Engineer: What surface of the target does this antibody Fv cover?

Analyst: A largely helical face of a MerR family regulator, the glutamine synthetase repressor from Bacillaceae, along with neighbouring strands and loops. It is rich in arginine and also offers tyrosine and aliphatic side chains. Every structure and effect we discuss is a computed prediction, not a measurement.

Engineer: The target sequence is: MKDHIPRRTACFPISVVQELTSLSARQIRYYEQQGLIHPKRNEGNQRLFSLEDIDRCAEIKELIDQGLNIAGVKTVLSARKQLAESEVQSAKSVVNRKDMKKLRMYLNETEG

The starting binder is: VH: EVQLQQSGPELVKPGASVKISCKASGYTDTSDEFNWMKQSPEKSLEWIGEIQTDTDETTDNQKFKAKATLTVDKSSSTAYMQLKSLTSEDSAVYYCARDGLKYWGQGTSVTVSS VL: DIVLTQSPASLAVSLGQRATISCRASESVTLSGDDQIQWYQQKPGQPPKVLIYAASNLASGVPARFSGSGSGTDFSLNIHPVEEDDIAMYFCQQGAEPPLTFGGGTKLEIK

Co-folded model of the target and the binder:
Amino acid sequence: MKDHIPRRTACFPISVVQELTSLSARQIRYYEQQGLIHPKRNEGNQRLFSLEDIDRCAEIKELIDQGLNIAGVKTVLSARKQLAESEVQSAKSVVNRKDMKKLRMYLNETEG
Amino acid sequence: EVQLQQSGPELVKPGASVKISCKASGYTDTSDEFNWMKQSPEKSLEWIGEIQTDTDETTDNQKFKAKATLTVDKSSSTAYMQLKSLTSEDSAVYYCARDGLKYWGQGTSVTVSS
Amino acid sequence: DIVLTQSPASLAVSLGQRATISCRASESVTLSGDDQIQWYQQKPGQPPKVLIYAASNLASGVPARFSGSGSGTDFSLNIHPVEEDDIAMYFCQQGAEPPLTFGGGTKLEIK
């Protein structure tokens, strides 16, 4: 409980992100300029990153390491977001649990 | 959009110093850095350096490290570049820029008279 | 330092024709998967205006007759069709590695 950091709470400086991801500050700023991450600012106008932001930076780096350019990264992240939202949307529909379960299984089998 | 307003023209004597300001404004200003460029009449654009408004850290072109000092006032979104020990070779138009080099100020002419 | 070599230094083109400006980098300008080459237009007495970012992306408000292409170390700016409003200096610029550097410029004139 005490050690739990909410995943969307912006509390980490850019130096922490650099350590955890091995990205340079210039690379992280480019990700922000491209709209891939949205860090918050403190009173001193310093960027503060959430755990979600850090995970996103690592995800972007992994995709680039696999040979994608930023356009490719945007496409993959958009596709991953749409899949995640579809699963959440289906989970909210209590009346249709069986149907949504079938749909998830169908999407997992035909994904591509 | 982001707008960058630079201080006015400077006419100075050799050996003097000048301080150029660059004020950022606009409701969508999310940039953290100011860049500075020199454009002399006979030469292409040269990058002087970059200053981060959140950390005050600079990345300097070694060519200009002894010539230019970059500072920022976070509360007013204003960057400053001080040029010292001026010579005729420093006569140029100096630009600030933000968001990479996407938004440029109007330029500040510095003329070092003999 | 990454040296950017623009060619030609001066270009005269008839109205309605194509202008092509070359920019060659002395080493890779790739950062985070993209080639960090920008193209600028500068008219007398004005600051540079960005036309193209990341080698091929058209900046907001820039007419579609401007386009950027290339990869690796060889990049081009194309203007087609050339209009009178295009009389200006053009610069390429790399943002991949400090010190940031510019090409020597290309002056576009109308024949």

Numbering runs sequentially along each chain, with HC and LC marking the binder's heavy and light chains. How does it sit at first?

Analyst: HC E50 forms salt bridges with target R26 and R29, HC D32 with R41 and R47, and HC D54 with R47. CDR-L1 lies across target R26, Q27, Y30 and I70.

Engineer: Were the binder to carry LC D34M, how would it fare against the starting design?

Analyst: Likely worse. This CDR-L1 aspartate hydrogen bonds to target Y30 and the backbone of I70, and rests against both residues. The methionine mutant yields no reliable pose. Methionine cannot replace the carboxylate's hydrogen bonds, which may explain the loss.

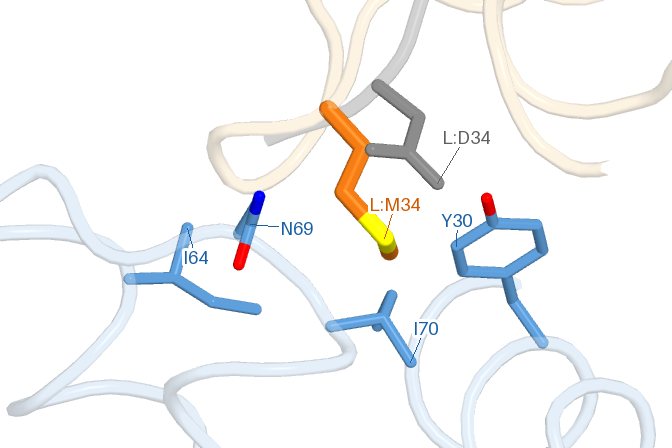
LC D34M near target Y30, I64, N69 and I70, with the old side chain gray, the new one orange and target residues blue. Here and below, any dashes link polar atoms that lie close in one sampled model; only those that persist from model to model count as bonds in the text.

Engineer: Tell me whether the LC L100R mutant gains or loses affinity.

Analyst: Neither; predicted affinity is about unchanged. The CDR-L3 leucine only grazes target R26. Arginine puts a positive charge beside that residue, and HC E50 loses its salt bridge to target R29. Both look unfavorable, so the contacts don't explain the tolerance. The starting design remains the current lead.

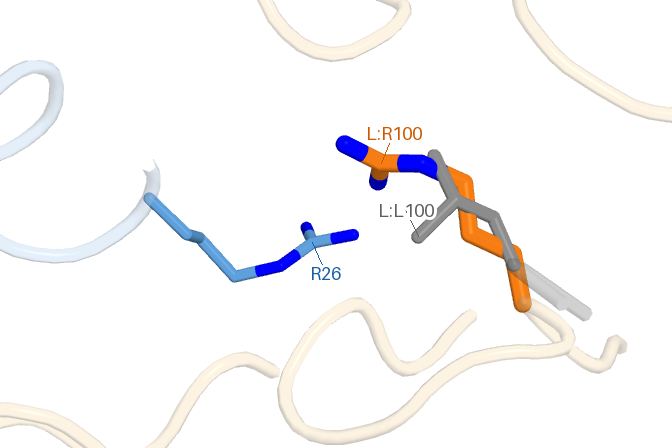
LC L100R beside target R26.

Engineer: Does HC T30A improve binding, or is it a liability?

Analyst: It is predicted to be neutral, so it isn't kept. The CDR-H1 threonine makes a backbone hydrogen bond to target R41, whereas alanine just brushes R41 and R47. HC D32 gains a hydrogen bond to the target R47 backbone, and LC A54 replaces LC S32 against target Y30. The exchanges may simply cancel.

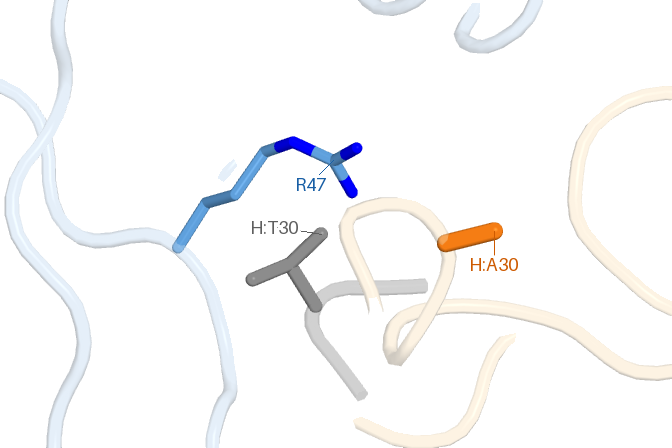
HC T30A near target R47, with the old binder laid onto the new pose.

Engineer: In what direction, if any, would LC L31F move binding?

Analyst: Upward, by prediction. In CDR-L1, leucine lies against target R26 and Q27, and phenylalanine extends that contact to Y30. LC G95 also gains a backbone hydrogen bond to target R26. A broad, flat ring plausibly suits this stretch of helix, enough to outweigh losing HC E50's salt bridge to R26 and LC D34's packing against Y30. This mutant becomes the current lead.

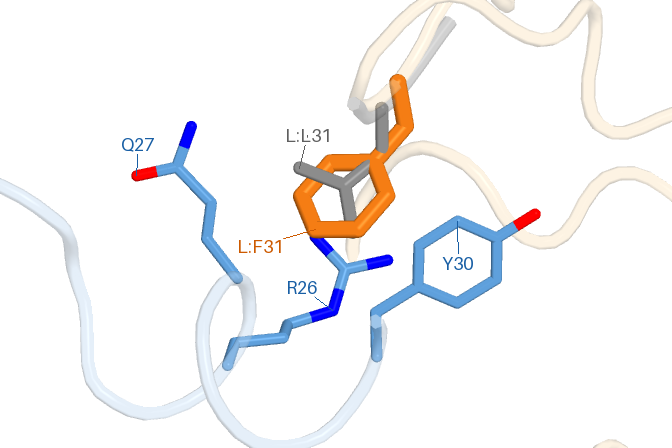
LC L31F with target R26, Q27 and Y30.

Engineer: How would LC D34Q fare relative to the current lead?

Analyst: Likely far worse. The aspartate still hydrogen bonds to target Y30 and the I70 backbone, but with glutamine no dependable pose emerges. Glutamine can hydrogen bond, yet it is longer and uncharged, so polarity alone seems insufficient.

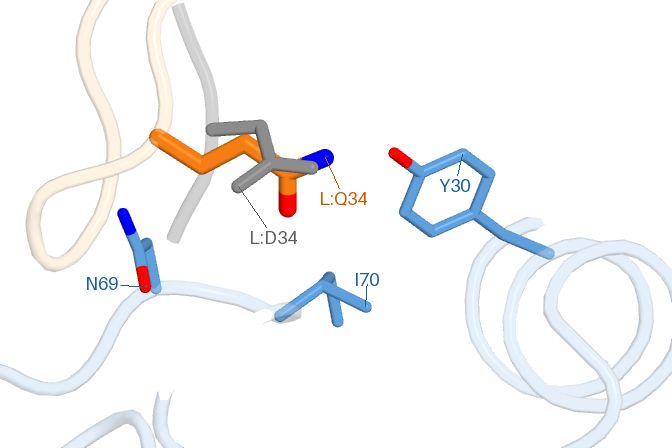
LC D34Q laid onto the earlier design's pose, near target Y30, N69 and I70.

Engineer: Does the LC G33A mutant gain or lose affinity?

Analyst: It loses affinity in the prediction. This CDR-L1 glycine sits at the edge of contact with target I64, L68 and N69. Alanine presses against N69, the pose shifts, and LC D34 loses its hydrogen bond to the target I70 backbone. Even a methyl group may keep the loop from settling.

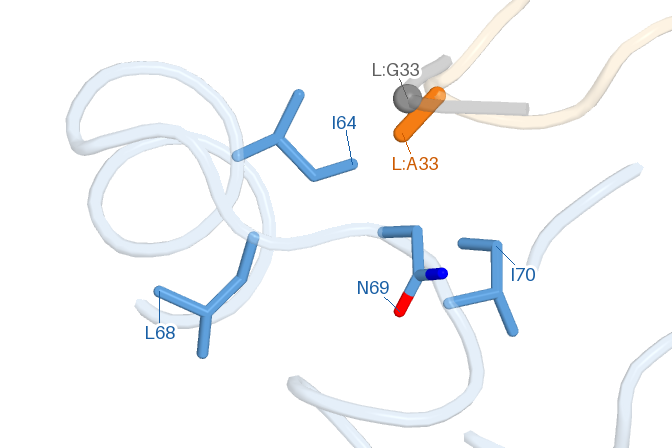
LC G33A near target I64, L68, N69 and I70.

Engineer: Is HC G100S an improvement or a liability?

Analyst: It is predicted to improve binding. The CDR-H3 glycine hardly reaches target Q33, while serine hydrogen bonds to it. A small hydroxyl is a natural partner for a glutamine amide, and probably closes the gap without crowding. It joins LC L31F in the current lead.

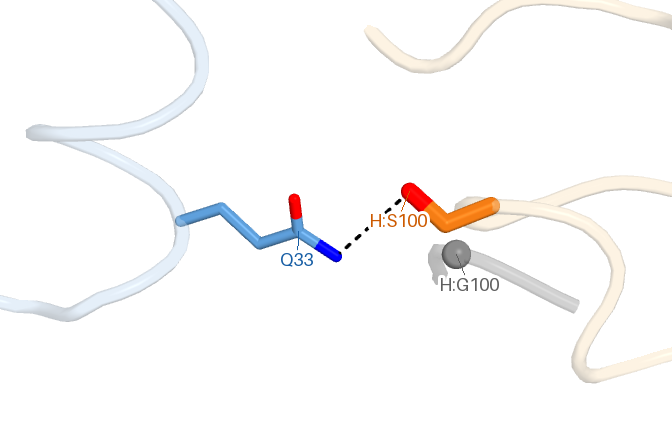
HC G100S beside target Q33.

Engineer: Which way, if any, would LC Q36L move binding?

Analyst: The predicted direction is upward. In the current lead, this CDR-L1 glutamine both hydrogen bonds to target Y30 and lies against it. Leucine keeps only the packing. I infer that a nonpolar neighbour for the ring is worth more than that hydrogen bond, perhaps because burying an amide costs it its water. This mutation is carried forward too.

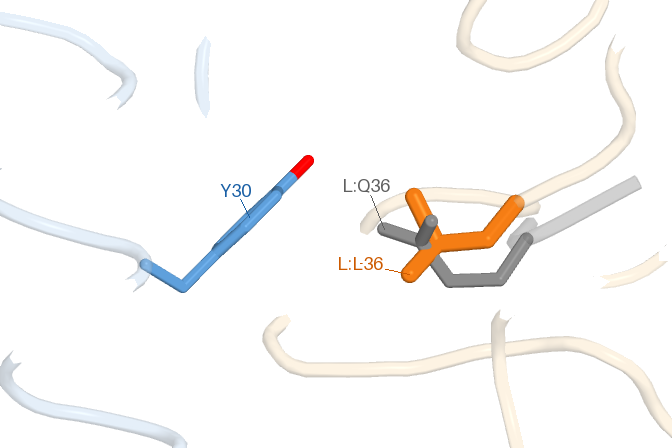
LC Q36L beside target Y30.

Engineer: Were the current lead to carry LC D34Y, how would it fare?

Analyst: Likely far worse. Aspartate links target Y30 and the I70 backbone, and the tyrosine mutant finds no trustworthy pose. With methionine and glutamine also losing, the site appears to need a short, negatively charged hydrogen bond acceptor, though size and charge can't be separated here.

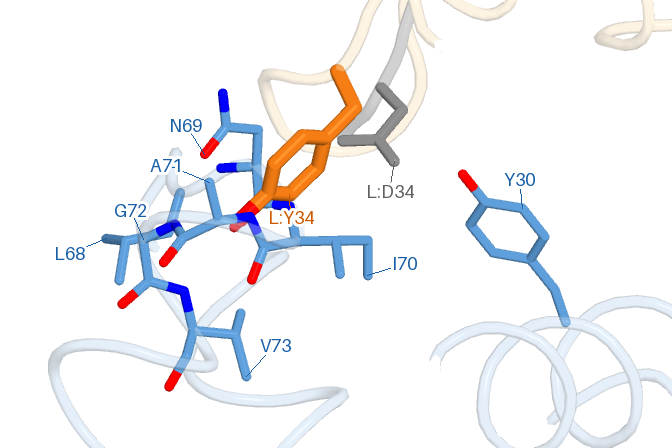
LC D34Y laid onto the earlier design's pose, near target Y30 and the stretch from L68 to V73.

Engineer: Tell me whether LC G33F gains or loses affinity.

Analyst: It loses a great deal of predicted affinity. Where glycine made only glancing contact, phenylalanine lies against target I64, G67 and N69. New hydrogen bonds also appear, from the HC D99 backbone to target Q33 and from LC S32 to target Y31. Those gains don't account for the drop. Taken with alanine, it suggests the loop needs glycine's small size or backbone freedom.

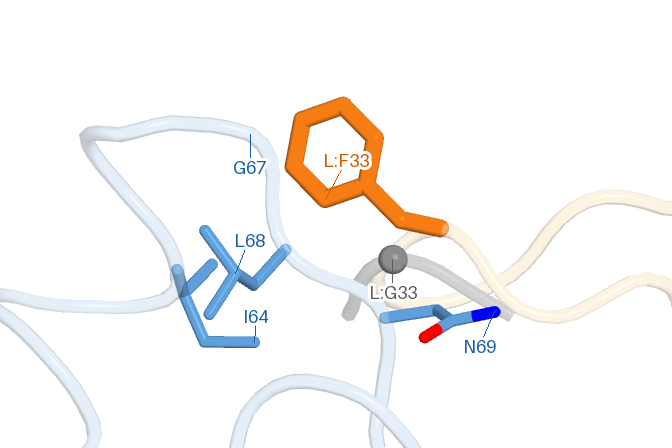
LC G33F with target I64, G67, L68 and N69.

Engineer: Does LC S32D improve binding, or is it a liability?

Analyst: It's a large predicted liability. The CDR-L1 serine rests against target Y30. Aspartate instead hydrogen bonds to target Q27 and Y31, touching both and I64, while HC D32 no longer sits near the like-charged target E32. That all sounds helpful, so the contacts leave the result unexplained. One possibility is that this spot suits neither extra bulk nor a partly buried charge.

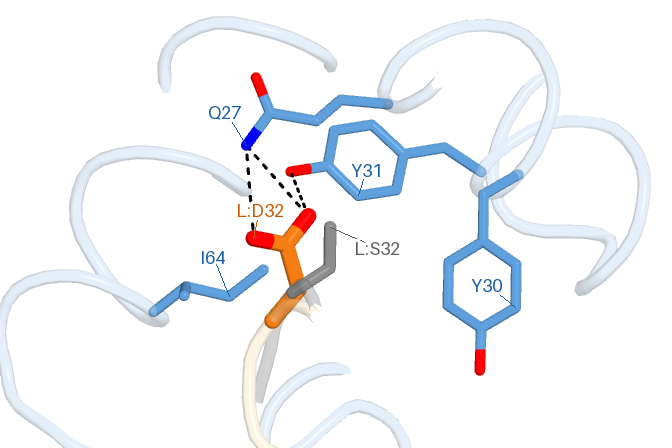
LC S32D near target Q27, Y30, Y31 and I64.

Engineer: In what direction would LC S32V move binding, if at all?

Analyst: Downward, according to the prediction. Valine keeps serine's contact with target Y30 and adds Q27 and Y31. It is uncharged, so charge can't be the whole story at this position. Both replacements are larger than serine and reach Q27 and Y31, which suggests crowding.

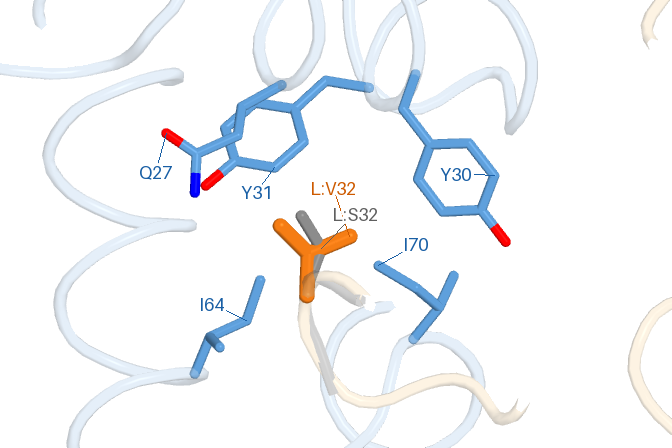
LC S32V near target Q27, Y30, Y31, I64 and I70.

Engineer: How would LC F31M fare against the current lead?

Analyst: Likely worse. Methionine touches target R26, Q27 and Y30, just as phenylalanine does. HC E50 regains its salt bridge to R26 and LC P98 settles against that arginine, but LC A96 loses its backbone hydrogen bond to it. A rigid ring may hold R26 toward the CDR-L3 backbone better than a flexible chain can.

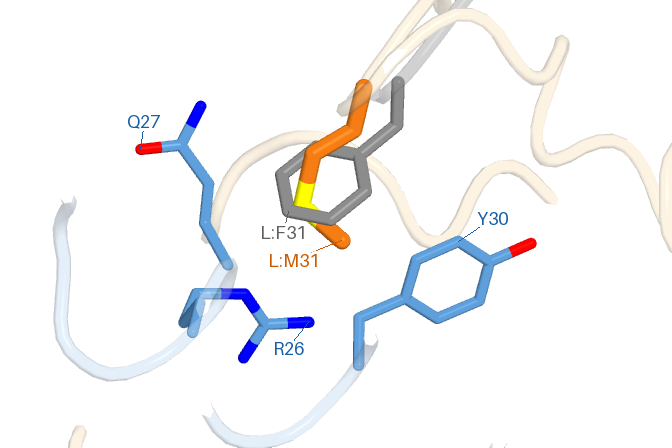
LC F31M with target R26, Q27 and Y30.

Engineer: Does the LC G95Y mutant gain affinity or lose it?

Analyst: It is expected to lose affinity. This CDR-L3 position hydrogen bonds to target R26 through its backbone with either residue, and the tyrosine ring adds no target contact. HC D32 also ceases to sit near target E32. Neither observation explains the decline; the ring might disturb the binder's own loops.

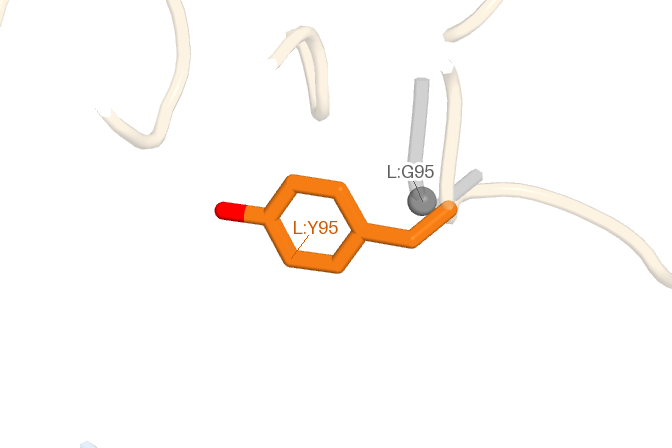
LC G95Y, with no target residue close enough to be drawn.

Engineer: Would LC F31I be an improvement or a liability?

Analyst: A severe liability, as modelled. Phenylalanine spans target R26, Q27 and Y30, whereas the isoleucine mutant has no convincing pose. Leucine and methionine also trail phenylalanine, so hydrophobicity alone seems inadequate. Isoleucine's branch next to the backbone may fit especially poorly.

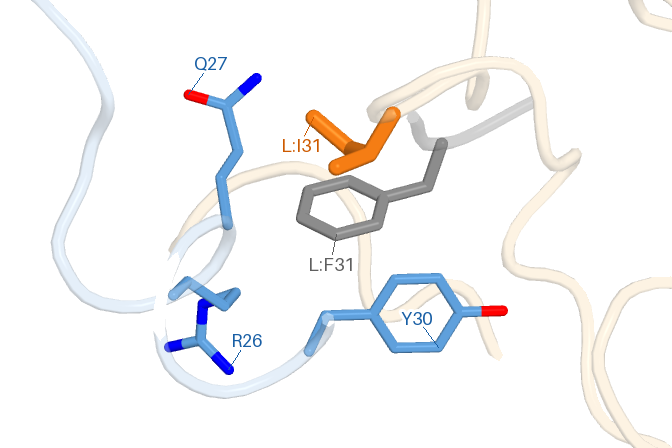
LC F31I near target R26, Q27 and Y30.

Engineer: Which way, if any, would HC D32R move binding?

Analyst: Sharply downward, in the prediction. The CDR-H1 aspartate forms salt bridges with target R41 and R47, despite lying near the acidic target E32. Arginine makes no stable contact with the target, and HC D99 loses its hydrogen bond to target Q33. The arginine pair evidently matters more than E32, and probably repels a positive charge.

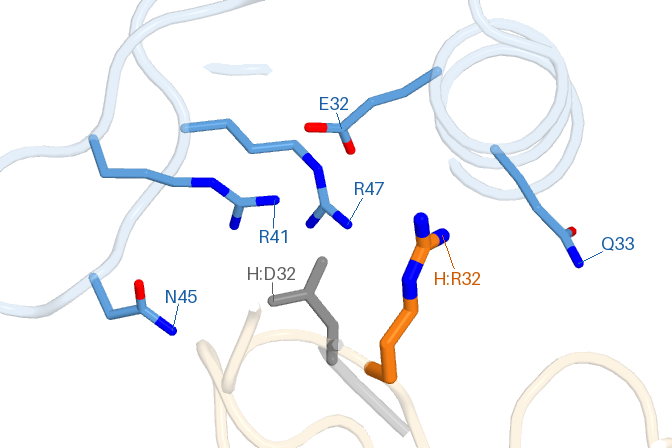
HC D32R near target E32, Q33, R41, N45 and R47.

Engineer: Which design comes out best overall?

Analyst: The one combining LC L31F, HC G100S and LC Q36L. It is predicted to bind far better than the start, though confidence in its interface is only moderate.

Its sequence is: VH: EVQLQQSGPELVKPGASVKISCKASGYTDTSDEFNWMKQSPEKSLEWIGEIQTDTDETTDNQKFKAKATLTVDKSSSTAYMQLKSLTSEDSAVYYCARDSLKYWGQGTSVTVSS VL: DIVLTQSPASLAVSLGQRATISCRASESVTFSGDDLIQWYQQKPGQPPKVLIYAASNLASGVPARFSGSGSGTDFSLNIHPVEEDDIAMYFCQQGAEPPLTFGGGTKLEIK

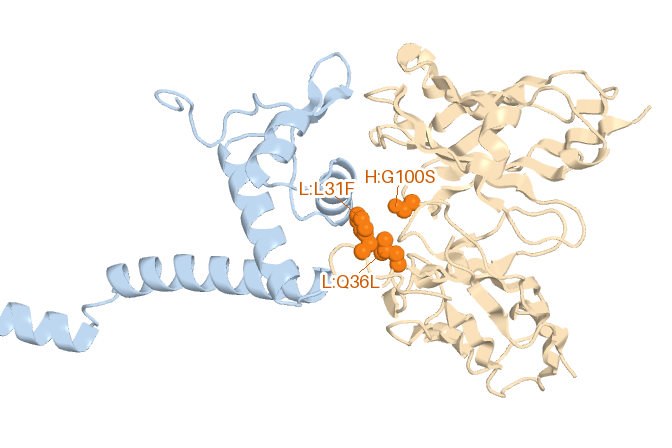
The whole final complex, with the target pale blue, the binder pale orange and side chains that differ from the start as orange spheres.

Engineer: So what does this target want from a binder?

Analyst: The predictions favor surrounding target Y30 with an aromatic ring at LC 31, a nonpolar leucine at LC 36, a small serine at LC 32, and an aspartate at LC 34 that also reaches the target I70 backbone. Target R26 takes hydrogen bonds from the backbone of LC G95 and A96. On the heavy chain, they favor an acid at HC 32 facing target R41 and R47, and a small hydroxyl at HC 100 for target Q33. HC D54, Q52 and D99 also contact target R47, R29 and Q33 respectively, though no mutant tests them.

They disfavor enlarging LC S32, G33 or G95, replacing LC D34, trading the LC 31 ring for a nonaromatic chain, and putting a positive charge at HC 32. Extra contacts alone are a poor guide, since several mutants touch more of the target and are still predicted to bind worse.